# Side-chain swaps in a minibinder against TsaE

The target is the tRNA threonylcarbamoyladenosine biosynthesis protein TsaE from Verrucomicrobiota.

Target sequence: MDSIISASPEETERFGRRLGEKVRLQSVFALYGDLGAGKSTLACGIARGIGVREPVTSPTFTLVHEYRSGRLPLIHVDLYRLEGPREAEALHLEELWSEPAVLVIEWPEKMEDLLPPQTERWELLLLSEKERMIRPKGGPISRSGEAIL

Starting binder: MSFEEFVREVERLRDAREPKYSGPWEIERKGNTLIIYVDDPEEAEELVEKFKDEPRVIGIMVRVGYLEITLYPPR

The two are predicted to dock like this:
């Protein structure tokens, strides 16, 4: 899946849907970006691509929400409130990697070294008030700001 | 709030309920985590709202059919 420039929440969700249509059990997505970059919108899109029907909201105030209405179980994780990896270890969050589910993790920086090796890392970069770059983390950027595969 | 005080508060909330169709919350302790078996999503949401801002709560895992609420160990 290549990068895109999204001009709206609808485009971000549509990109997430394309990602979600291809996921398998134990797929792990780590979503990087500042507040307001659209991580939760992308997560919602992935959930829709799996077929989750109920409202998917950021679990920012909690830690984990599990959804089972789609073709695969989805575990949506938001680590915003954690201070670091010691809390992730105390919560046994790494045990989630072996569950038969798709994981979508917001604020993965909070447990970077604990993420499983299959993790797909995506970053959302603010380009303007309405535009976001959505790309593989650390991928090259073209001179026009588009990621180069 | 200590883990024991937290457990007592959950038990108090459970005992104040009288629903015929949702049954009593079954509770299981695992270290600093309390597992609360709650089938009704609305009751689960009420527990989340009550405890999400508690300073001693590290996190809440909302699962289908149960919650896991973990507190910081005592210091």

All structures and binding outcomes here are computed predictions, not measurements.

## 1. I58L and Y72E

In the binder's loops, I58 packs against target E87 and L91, while Y72 lies against target E87 and hydrogen-bonds to it. Under these swaps, the predicted interface becomes neither appreciably stronger nor weaker, and the starting binder remains the working design.

L58 adds target A90, but E72 has no lasting partner and binder M61 loses target L91 and L93. The gain and losses may offset each other.

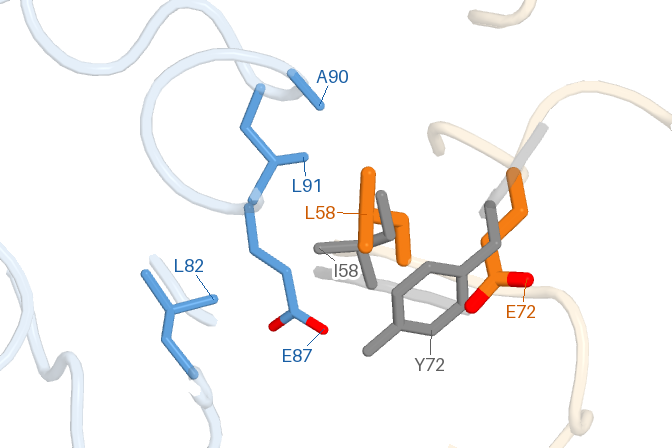
I58L and Y72E near target E87, A90 and L91, with old side chains gray, new ones orange and target residues blue. Here and below, any dashes link polar atoms that lie close in one sampled model; the text goes by what most predictions agree on, which may be fewer bonds.

## 2. I60Q and M61V

In the binder's third strand, I60 touches target T62 and pairs its backbone with target V64, while M61 contacts target V64, L91 and L93. Computed scoring places this mutant far below the working design.

No reliable bound arrangement emerges. Polar glutamine and shorter valine may both fit this largely nonpolar surface poorly.

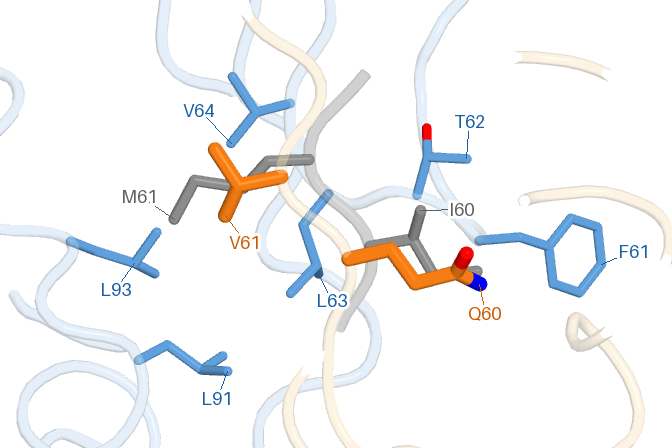
I60Q and M61V with target T62, V64, L91 and L93.

## 3. I60L and V62L

Binder I60 rests on target T62. Its strand neighbor V62 touches target H65 and makes backbone hydrogen bonds to target V64 and E66. With both leucines present, the binder's hold is predicted to loosen.

The contacts persist, and L60 adds a backbone bond to target L63, so they do not explain the decline. Leucine's lower preference for strands may contribute.

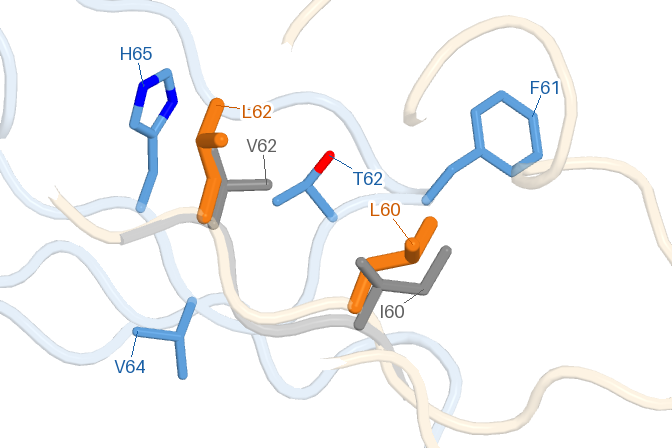
I60L and V62L beside target T62, V64 and H65.

## 4. R63E and Y72M

Binder R63, in the third strand, packs against target E66 and forms salt bridges with it and target E99. Binder Y72 contacts target E87. The mutant is expected to engage the target far less tightly than the working design does.

Its placement is uncertain. E63 would put a negative charge beside acidic residues, making repulsion a plausible cause.

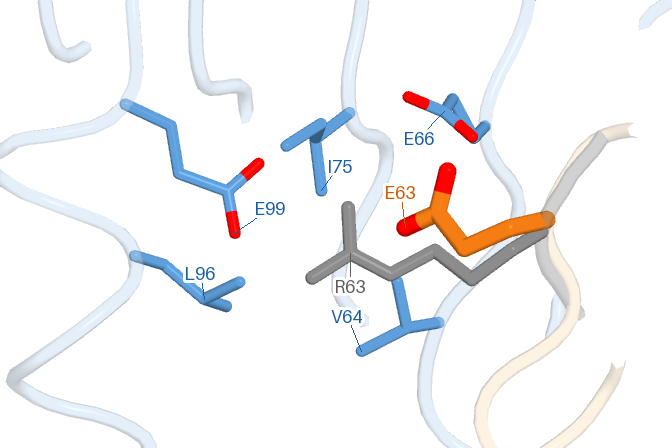
R63E, laid onto the earlier design's pose, near target E66, L96 and E99.

## 5. V62T and Y72R

Binder V62 pairs with the target strand beside H65, and binder Y72 hydrogen-bonds to target E87. Under these swaps, the modelled interface becomes weaker.

T62 retains valine's contacts and R72 forms a salt bridge with target E87, so the contacts offer no clear explanation. Burying more polar groups may cost more than the charge pair returns.

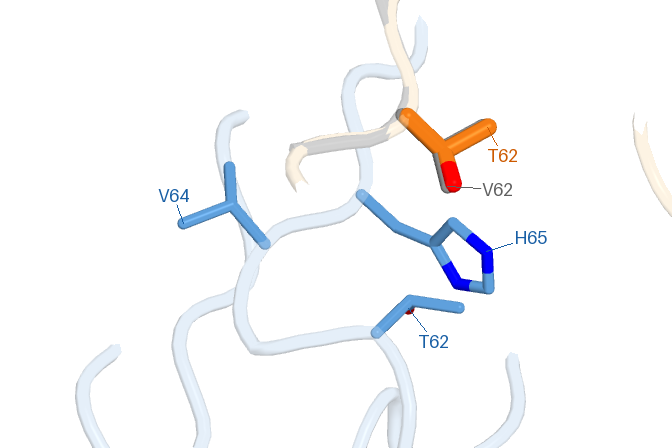
V62T with target T62, V64 and H65.

## 6. R63H and V64E

Binder R63 bridges to target E66 and E99. In the following loop, binder V64 touches target E66 and R68, with a backbone bond to the former. The prediction puts this mutant far below the working design.

It has no dependable docking position. Histidine may lack the necessary reach, and glutamate may be repelled by target E66.

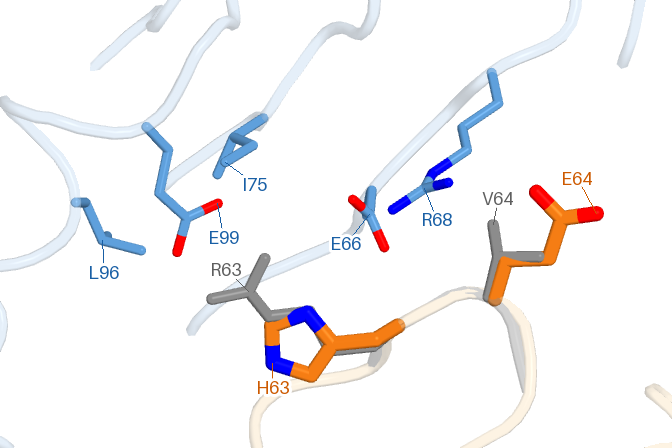
R63H and V64E, overlaid on the earlier pose, near target E66, R68 and E99.

## 7. V57A and Y72M

Binder loop residue V57 has no persistent target partner, while Y72 contacts target E87. With these swaps, the predicted hold tightens, and the mutant becomes the working design.

A57 makes a backbone hydrogen bond to target R81, and M72 packs against target E87 and L91. Binder I58 and R75 also pick up target R81, and R75 touches target E83. Binder I58 and M61 lose target L91, and M61 also loses L93. The small alanine may let its loop approach R81 while flexible methionine covers L91, but neither swap can be credited alone.

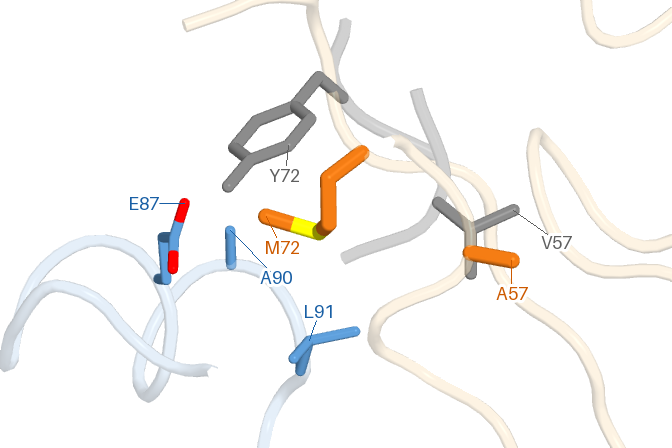
V57A and Y72M with target E87, A90 and L91.

## 8. K52R and M72V

K52, in the binder's second helix, lies against target F61, and binder M72 spans target E87 and L91. This mutant is modelled as binding less tightly than the working design.

R52 keeps the F61 contact, but V72 only grazes target E87, and binder A57 loses its bond to target R81. Valine is probably too short to cover the same surface.

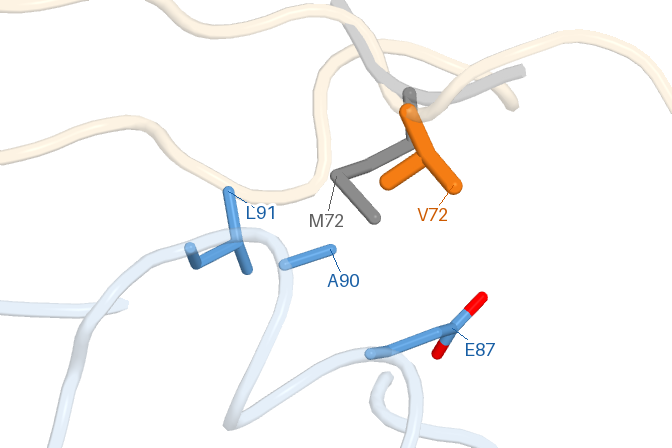
M72V near target E87, A90 and L91.

## 9. I58M and R63N

Binder I58 now packs against target R81, while R63 still meets target E66 and E99. Under these swaps, the predicted interface becomes much weaker.

The complex cannot be modelled with confidence. Short, polar asparagine may leave the surface beside target E66 uncovered, though I58M could also contribute.

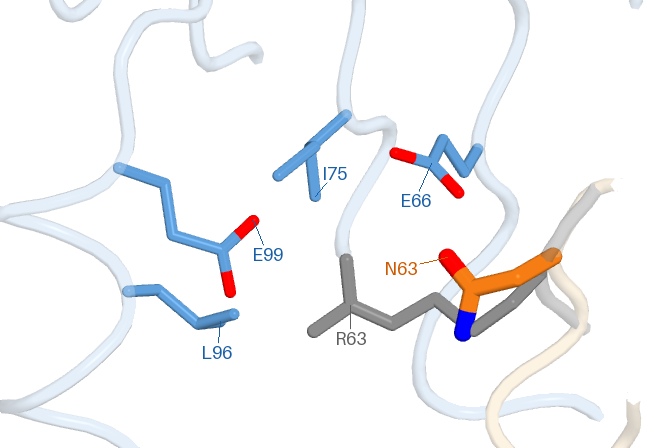
R63N, placed on the earlier pose, with target E66, I75, L96 and E99.

## 10. I60L and M72K

Binder I60 touches target T62 and pairs with the backbone of target L63 and V64. Binder M72 covers target E87 and L91. Computed scoring places the mutant well beneath the working design, by a large margin.

L60 loses the V64 bond and K72 finds no stable partner. Binder A57, I58 and R75 lose contacts with target R81, although D53 gains a salt bridge there and I58 regains target L91. Poorer strand pairing and a rearranged loop may explain the drop.

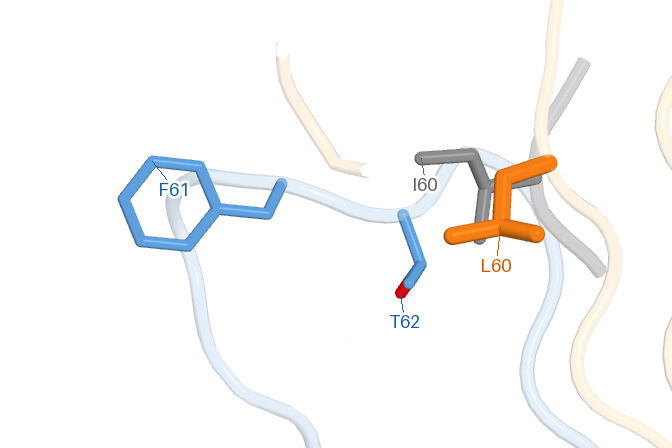
I60L beside target F61 and T62.

## 11. I58Y and M72I

Binder I58 rests against target R81, and binder M72 against target E87 and L91. With both swaps present, the hold is expected to loosen sharply.

No convincing complex is obtained. Tyrosine may crowd the loop, while isoleucine lacks methionine's reach and flexibility.

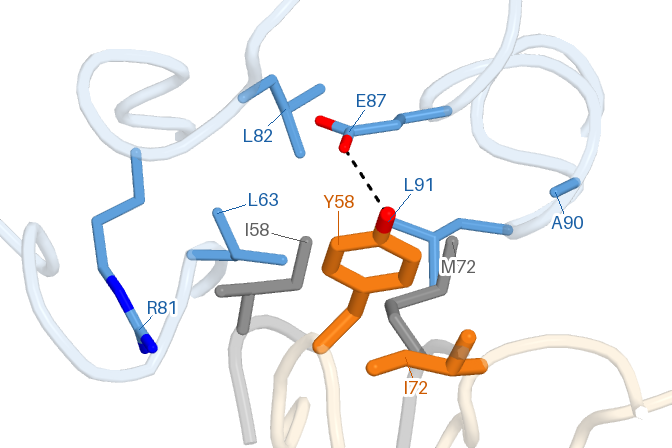
I58Y and M72I among target R81, L82, E87 and L91.

## 12. E54Y and M61F

Binder loop residue E54 makes a backbone bond to target R81, and binder M61 touches target V64. The mutant is predicted to engage the target far less tightly than the working design does.

The new phenylalanine reaches target L63, V64, L91 and L93, but Y54 makes no lasting contact. Binder I58 and R75 lose contacts with target R81, and I60 loses its bond to target L63. The rigid ring may gain packing by displacing its neighbors.

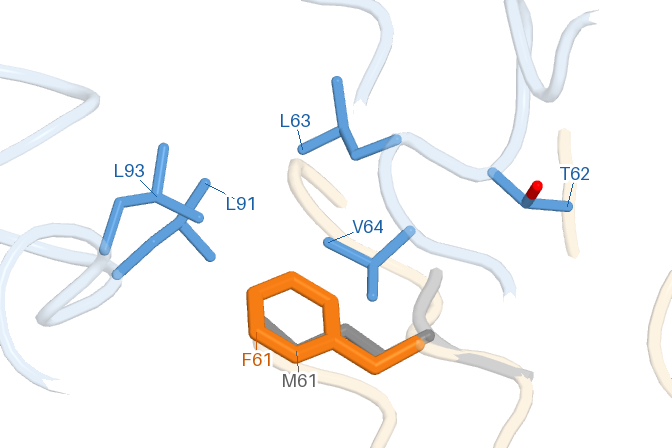
M61F against target L63, V64, L91 and L93.

## 13. A57P and R75Y

Binder A57 bonds through its backbone to target R81. Terminal binder R75 hydrogen-bonds to the R81 backbone and forms salt bridges with target E83 and E87. Under these swaps, the computed interface becomes weaker.

P57 keeps its bond, but Y75 has no consistent partner. Binder I58 shifts from target R81 to L91, which M72 loses, and binder R56 approaches the like-charged R81. Lost charge pairing and new repulsion probably both matter.

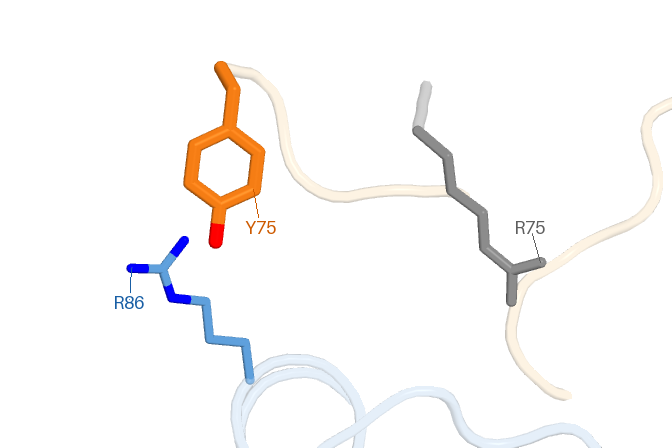
R75Y near target R86, with the old binder laid onto the new pose.

## 14. M61S and R75P

Binder M61 contacts target V64, and binder R75 engages target R81, E83 and E87. The prediction ranks this mutant far below the working design.

S61 still touches target V64, while P75 makes no sustained contact. Serine supplies little nonpolar surface and proline cannot form salt bridges, so either could be responsible.

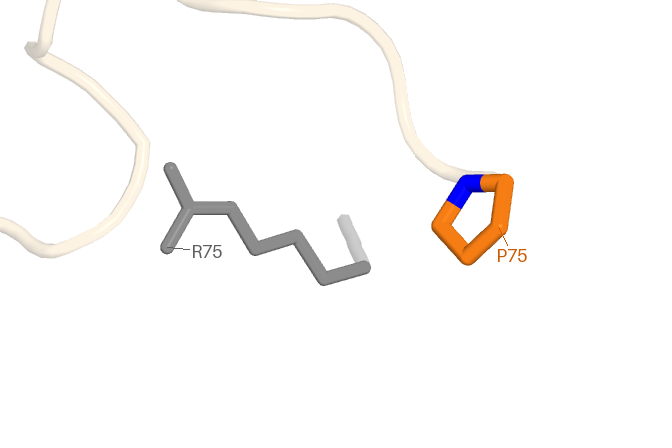
R75P, with the old binder laid onto the new pose and no target residue close enough to draw.

## 15. A57V and I58M

Binder A57 and I58 both contact target R81, through a backbone bond and packing respectively. With these swaps, the modelled hold loosens.

V57 loses the bond and M58 moves to target L91. Binder I60 also loses its backbone pairing, and M72 leaves target E87. This suggests that the loop helps position the adjoining strand.

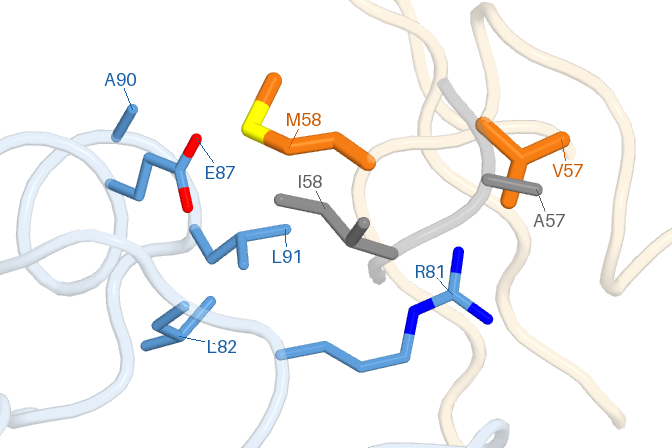
A57V and I58M near target R81, E87 and L91.

## 16. D53W and R63W

Binder loop residue D53 has no regular target contact, while R63 forms salt bridges with target E66 and E99. The mutant is predicted to engage the target more tightly than the working design does, and replaces it.

W53 packs against target F61, W63 covers target V64, E66, I75 and L96, and binder K52 gains a backbone bond to target R81. The salt bridges are therefore dispensable in this combination. Broad nonpolar packing probably compensates, though the tryptophans' separate contributions are unknown.

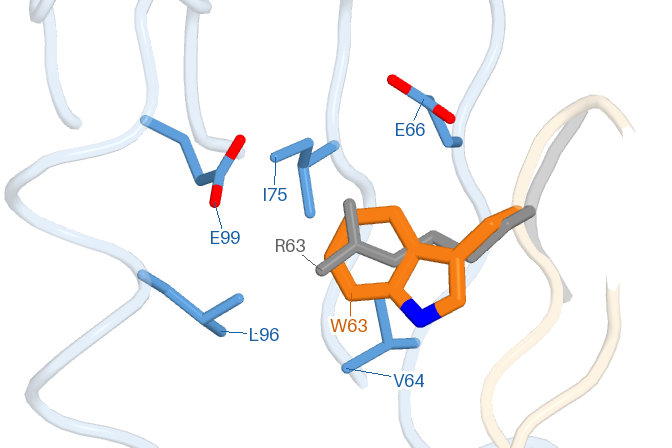
R63W with target V64, E66, I75, L96 and E99.

## The final design

The best design carries D53W, V57A, R63W and Y72M. Its interface is confidently modelled, and its predicted binding is far better than that of the starting binder.

Final sequence: MSFEEFVREVERLRDAREPKYSGPWEIERKGNTLIIYVDDPEEAEELVEKFKWEPRAIGIMVWVGYLEITLMPPR

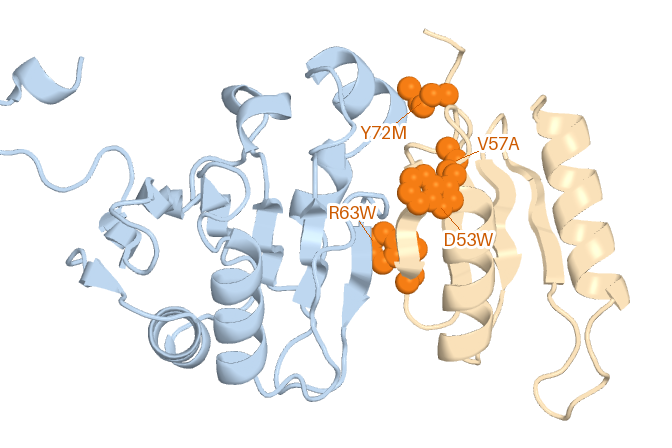
The final complex, with the target pale blue, the binder pale orange and the changed side chains as orange spheres.

## What the predictions favor

The predictions favor a binder strand whose backbone pairs with target L63, V64 and E66. Branched, nonpolar I60 and V62 suit this strand, with flexible M61 between them and V64 following. Position 63 appears to need a large side chain, with tryptophan reaching target I75 and L96. Mutants with glutamate, histidine or asparagine there fare poorly.

Around this strand, binder K52 and W53 cover target F61. The backbone at binder 52, 54 and 57 bonds to target R81, with small A57 and medium-sized I58 alongside. Binder T70 and M72 cover target L91, and positively charged R75 pairs with target E83 and E87.

The results argue against leucine at binder 60, bulky tyrosine at 58, short or positively charged replacements for M72, and loss of the charge at 75. Because every mutant combines two swaps, each preference remains an inference.